Designing a minibinder against ribonuclease VapC

The target was the bacterial ribonuclease VapC, with the sequence: MILVDTSAWIDFFRGRRPLAEMVQQSLEANQVAICGPVMTEILRGFKSEKERNVVLPLLEGCRFLSQPDRLWEDAGNCGFHLRRIGKTVKTLDLLIACYAMAHSATILTSDGDFALMKKAGLDIGILP

The starting minibinder was: SFILGGKTYSLEEAKEFLEKEFKKYNLDMNKDEDIYKFAKIMVKSGEFSPAEIYNFQRELLGI

The predicted pose of the binder on its target:
């Protein structure tokens, strides 16, 4: 199961390789998941109603990951511990990482925050 | 080429195939609103993958 983050979705919409091809292949294999934070970013980022109408059915066809029971606490605690070792990451990326861990999903992304979190000890898989 | 239901089509073949599918639901492939309606139906039916639905919508809408 592949949790596609916002950066990878944007590359897919723009046709930017290599992530666009990886997202395409994951969609064809029925392996794509989406979480609430990513959904929010995509929905607020549409530039036109036409784009929104084309993209919504695509997102509805992906597996929607349920909110983990302790999402807010786990994300907050993760951010706190990272900061104590000198690392600061975006709150939204903390939330996405928590979804990935709770659902055993690999994160498909070009955002360096996830590599930083993994190096700091978070048990997350990252593609590429 | 164009993938629909896991099969590869030329652009012309894909449009002919899709036109027949639209007609089954009394939808017009040349009307934007009907393209959106068809896409919603296909998401629920599972006949086409999400990627196939995204790609045919873009082709039919000229985007």
């Amino acid at each position: 199961m592949i949790l596609v983050d916002t950066s990878a979705w944007i590359d897919f919409f723009r046709g930017r390789r290599p992530l666009a091809e990886m997202v395409q292949q994951s969609l064809e294999a029925n392996q794509v998941a989406i979480c609430g934070p990513v959904m929010t970013e995509i929905l607020r980022g549409f530039k036109s109603e036409k784009e929104r109408n084309v993209v919504l059915p695509l997102l509805e066809g992906c597996r929607f990951l349920s909110q983990p029971d302790r999402l807010w606490e786990d994300a907050g605690n993760c951010g706190f511990h990272l900061r104590r070792i000198g690392k600061t990451v975006k709150t939204l990326d903390l939330l996405i990482a928590c979804y990935a861990m709770a659902h055993s999903a690999t994160i498909l992304t070009s955002d360096g925050d996830f590599a930083l979190m993994k190096k700091a000890g978070l048990d997350i898989g990252i593609l590429p | 080429s164009f993938i629909l239901g896991g099969k590869t089509y030329s652009l012309e073949e894909a449009k002919e195939f899709l036109e027949k599918e639209f007609k089954k639901y009394n939808l017009d492939m040349n009307k934007d609103e009907d393209i959106y309606k068809f896409a919603k139906i296909m998401v629920k039916s599972g006949e086409f993958s999400p990627a196939e639905i995204y790609n045919f919508q873009r082709e039919l809408l000229g985007i």

All structures and effects described here were computed, and none rests on a binding measurement.

Round 1 introduced Y36H and Q57L into the binder, and the pair was predicted to be harmful. Y36, in the second helix, had rested against target N53, while Q57, in the third, had hydrogen-bonded to the backbone of target V54. A leucine side chain cannot make that bond, but the mutant could not be placed reliably on the target, so the cause stayed open.

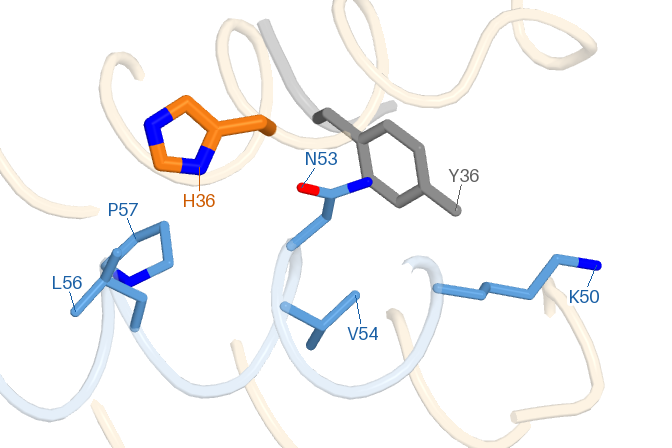
Y36H near target N53, V54 and P57, with the old side chain in gray, the new one in orange and target residues in blue. Throughout, dashed lines are the polar contacts of just the one model drawn; the text follows the consensus of the predictions, so the two can differ.

Round 2 tried A39L with A51L, and the modelled interaction got weaker. Binder A39 had touched target P57, and binder A51 target L27. Leucine needs considerably more room than alanine, and either site might have been crowded, but there was no trustworthy complex to inspect.

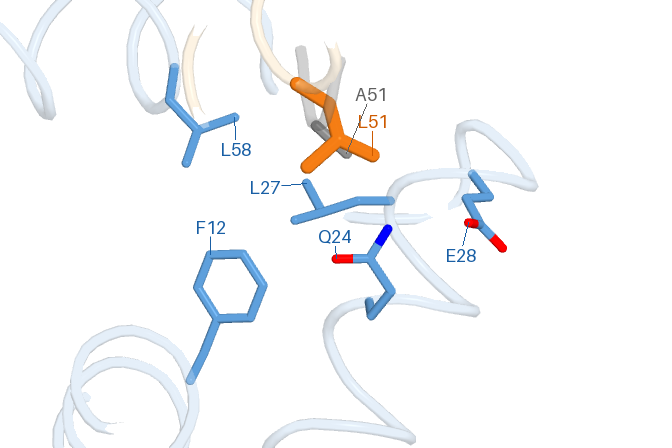
A51L beside target F12, L27 and E28.

P50A and Y54F, in round 3, gave a predicted loss. Binder P50 had sat at the start of the third helix against target L58 and G61, and binder Y54 had lain among target F12, F13, V54 and L58. The mutations removed a rigid ring and a hydroxyl from this largely hydrophobic contact, and the binding mode became uncertain.

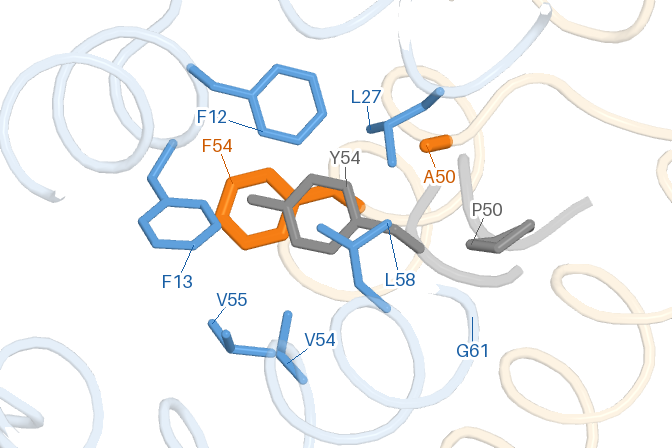
Y54F and P50A with target F12, F13, L58 and G61.

Round 4 combined V43A and R58N, which were expected to hurt badly. Binder V43 had covered target P57 and E60, whereas binder R58 had only grazed target V54. Trimming the valine seemed the likelier cause, though the two were not separated and the mutant's placement was unreliable.

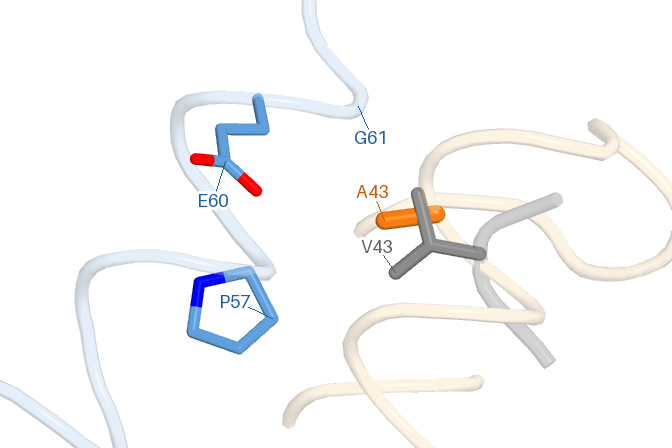
V43A opposite target P57, E60 and G61.

In round 5, E33S with Y36F was predicted to be harmless, with no real gain either. Binder position 33 had no lasting target contact before or after. F36 kept the contact with target N53 and added one with K50, suggesting that the tyrosine hydroxyl was dispensable. The starting design remained the running best.

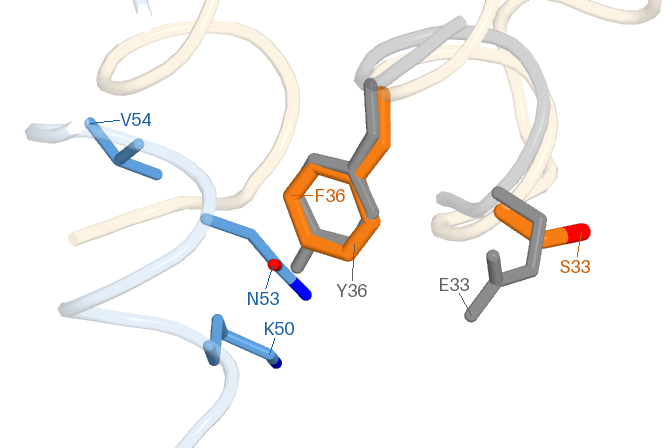
Y36F and E33S with target K50, N53 and V54.

Round 6 brought Y36L and P50I, and the result was inferior by the score. The binder gave up both the aromatic ring against target N53 and the proline against target L58 and G61. No dependable arrangement emerged, a hint that hydrophobicity alone was not enough at one or both sites.

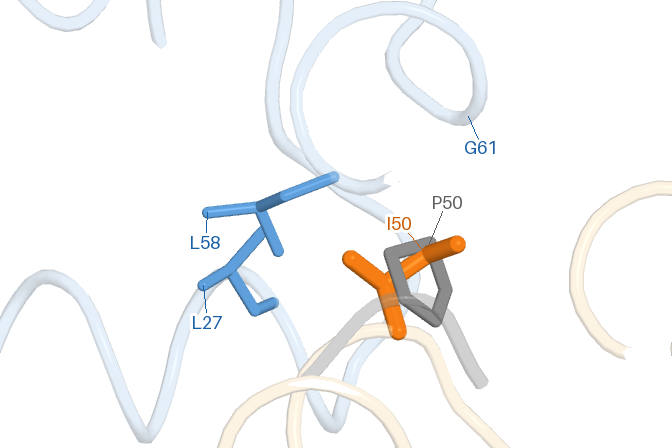
P50I near target L27, L58 and G61.

Round 7 paired Y36H with I53Q, for a predicted loss. Binder I53 had only brushed target P57, but it may have supported the binder's own fold. The smaller, more polar histidine ring opposite target N53 was also a suspect, since both variants carrying it left the docking in doubt.

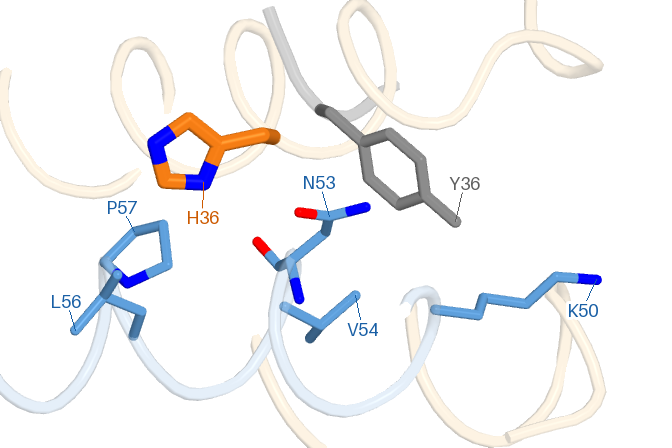
Y36H with target K50, N53, L56 and P57.

With Y54N and I63M in round 8, the modelled interaction weakened. I63, at the binder's tail, had touched target K50. The complex was too uncertain to read, but a short, polar asparagine would be a poor replacement for the ring that had covered target F12, F13, V54 and L58.

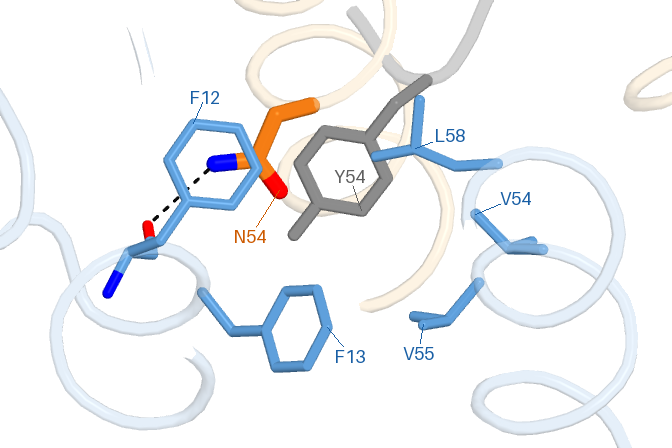
Y54N facing target F12, F13, V54 and L58.

Round 9 put Y36F together with A51L and produced a large predicted gain. Binder F36 lay against target K50 and N53, and binder L51 met target L27 with more hydrophobic surface than alanine could offer. Since Y36F had appeared neutral in round 5, the leucine or the combination probably mattered, which also cast suspicion on A39L in round 2. Both mutations were carried forward in the new running best.

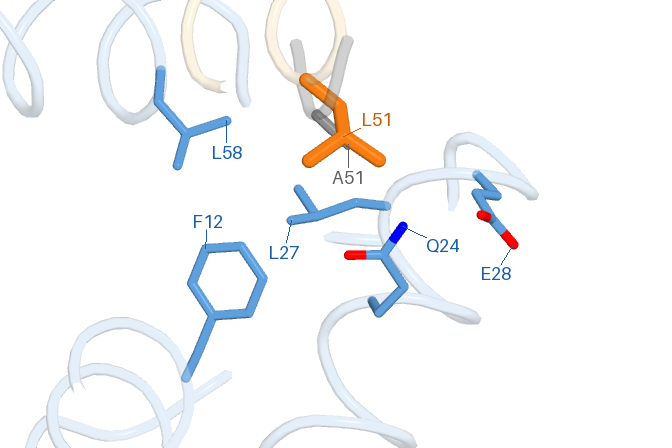
A51L with target F12, Q24, L27 and L58.

R58A and I63F, in round 10, were expected to hurt. Binder position 58 lost a faint contact with target F13, while F63 spread from target K50 onto E51 and V54. Binder Y54 and L61 picked up target V55 and K50 respectively, but binder V43 lost target P57. The added contacts may have come at the cost of the second helix's seating.

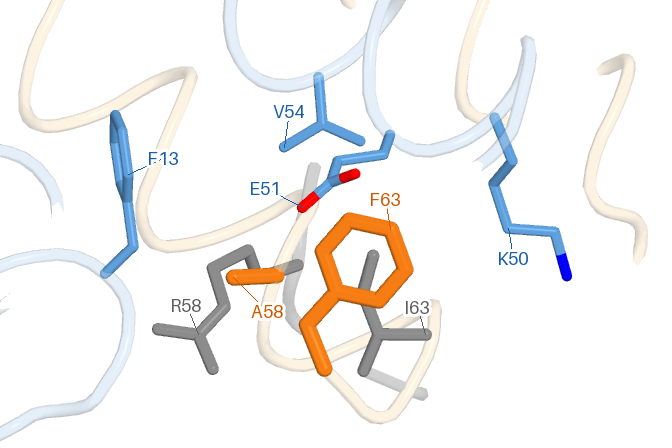
I63F and R58A near target F13, K50, E51 and V54.

Round 11 tested L51Y with Y54F, a pair predicted to be very harmful. Binder Y51 reached beyond target L27 to F12, Q24 and E28, hydrogen-bonding to Q24, and binder F54 kept all the tyrosine's neighbours. These contacts did not explain the loss. Y54F had also featured in round 3, so its missing hydroxyl may have mattered, though the bulk of Y51 could equally have been responsible.

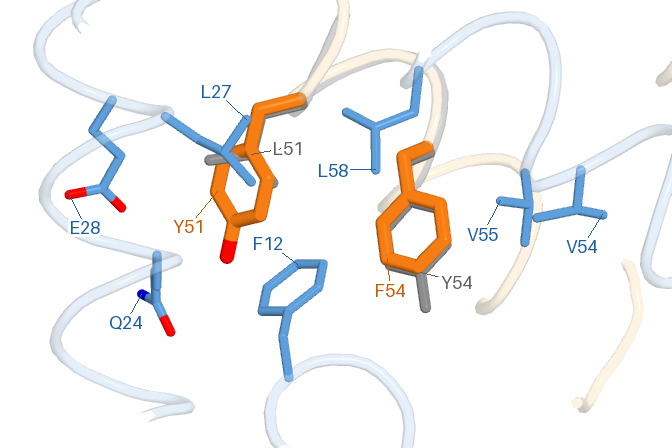
Y54F and L51Y with target F12, Q24, L27, E28 and L58.

Round 12 made F36L and P50Y, and the modelled interaction got much weaker. The binder lost its ring against target K50 and N53, and a bulky tyrosine replaced the proline facing target L58 and G61. Glycine lets a partner approach closely, which would suit a compact residue, but no credible complex was available to check this.

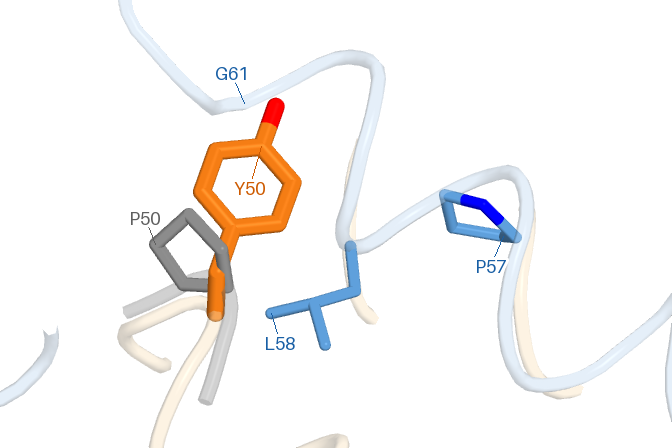
P50Y opposite target P57, L58 and G61.

In round 13, K40R and Q57S were expected to help greatly. Binder K40 had made no steady target contact, whereas R40 lay against target P57 and formed a salt bridge with E60, plausibly helped by its longer reach and flat guanidinium group. Binder S57 still touched target V54 but gave up the backbone hydrogen bond. Binder F36 meanwhile left target K50 and added R52, L56 and P57 to its N53 contact. The smaller serine may have allowed this shift, though neither mutation was tested alone. Both were carried into the new running best.

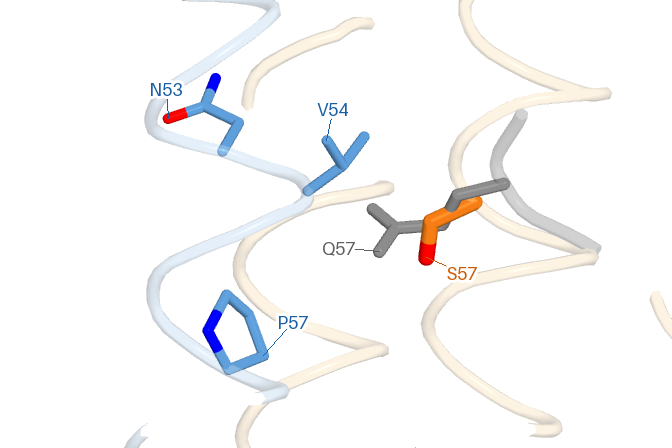
Q57S beside target N53, V54 and P57.

Round 14 tried F36W and S57Y, which proved far inferior by the score. Binder W36 held only target N53, losing R52, L56 and P57. Binder Y57 still met target V54, but binder R58 no longer did. The two larger rings may have prevented the helices from settling closely.

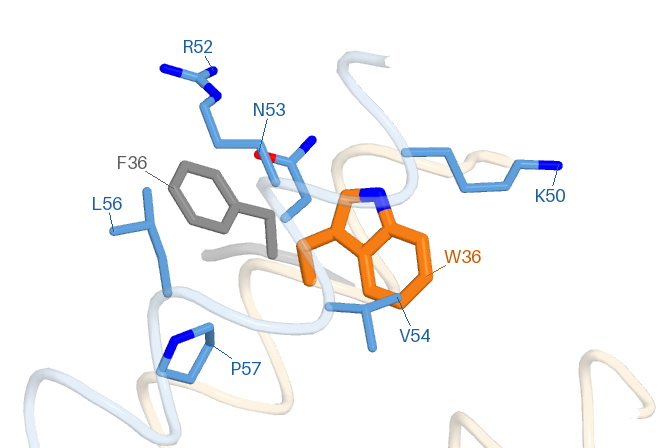
F36W with target R52, N53, L56 and P57.

Y54K with L61Y, in round 15, gave a large predicted loss. Binder L61 had made only glancing contact with target K50, N53 and V54. Lysine at binder position 54 would bring a charge to the hydrophobic patch of target F12, F13, V54 and L58, a plausible penalty, although the mutant's position on the target was unresolved.

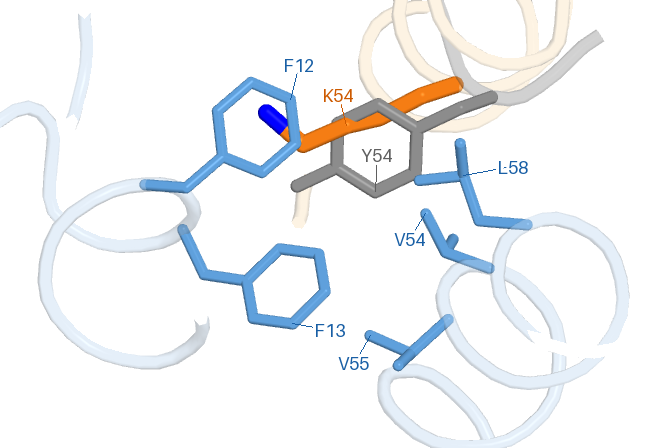
Y54K facing target F12, F13, V54 and L58.

Round 16 introduced F17Y and D32E, and the modelled interaction became far weaker. Binder position 17, in the first helix, had no steady target contact either way. Binder D32, salt-bridged to target K50 at the start, by now only skimmed K50 and N53. E32 restored the bridge, but binder F36 slid back to target K50 and lost R52, L56 and P57. The bridge may have favored the earlier seating, though an effect of F17Y on the fold could not be excluded.

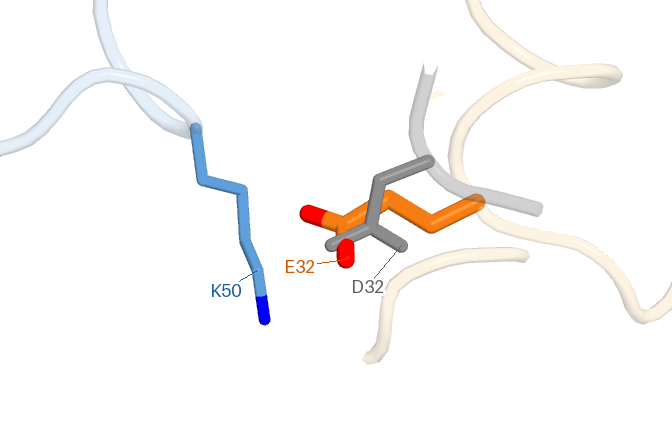
D32E next to target K50.

In round 17, F36S and S57R were predicted to be strongly harmful, and no convincing complex formed. Serine could hardly cover target R52, N53, L56 and P57 as the binder's phenylalanine had, and arginine added bulk and charge beside target V54. Either could account for the loss.

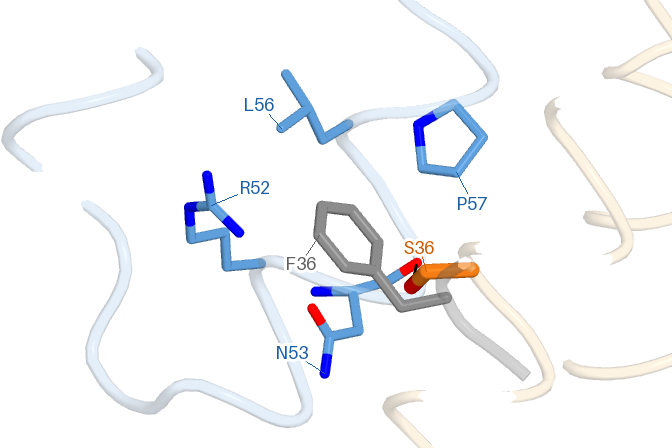
F36S near target R52, N53, L56 and P57.

The best design overall came from round 13 and carried Y36F, K40R, A51L and Q57S. It was far superior to the start by the score, and its interface was predicted with confidence. Its sequence was: SFILGGKTYSLEEAKEFLEKEFKKYNLDMNKDEDIFKFARIMVKSGEFSPLEIYNFSRELLGI

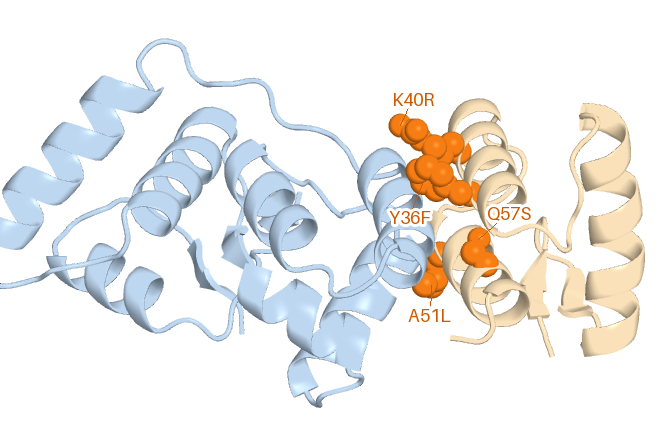
The final complex, with the target in pale blue, the binder in pale orange and the side chains that differ from the start as orange spheres.

The predictions favor a binder that fits closely along the target's helical stretch from K50 to G61 and covers the adjoining hydrophobic patch. On the binder's second helix, they favor phenylalanine at 36 against target R52, N53, L56 and P57, a small alanine at 39 and valine at 43 around target P57, and arginine at 40 pairing with target E60. On the third, they favor a compact proline at 50 against target L58 and G61, leucine at 51 against target F12, L27 and E28, and tyrosine at 54 among target F12, F13, V54 and L58. A small serine at 57, with binder R58 and I63, completes the contact with target V54.

Because the mutations came in pairs, each preference is an inference. With that caveat, the predictions argue against replacing the binder's P50 or Y54, against anything but a six-membered aromatic ring at 36, and against bulky residues at 57. They also discourage chasing extra contacts, hydrogen bonds or salt bridges, particularly when these coincide with the second helix losing its hold on target P57.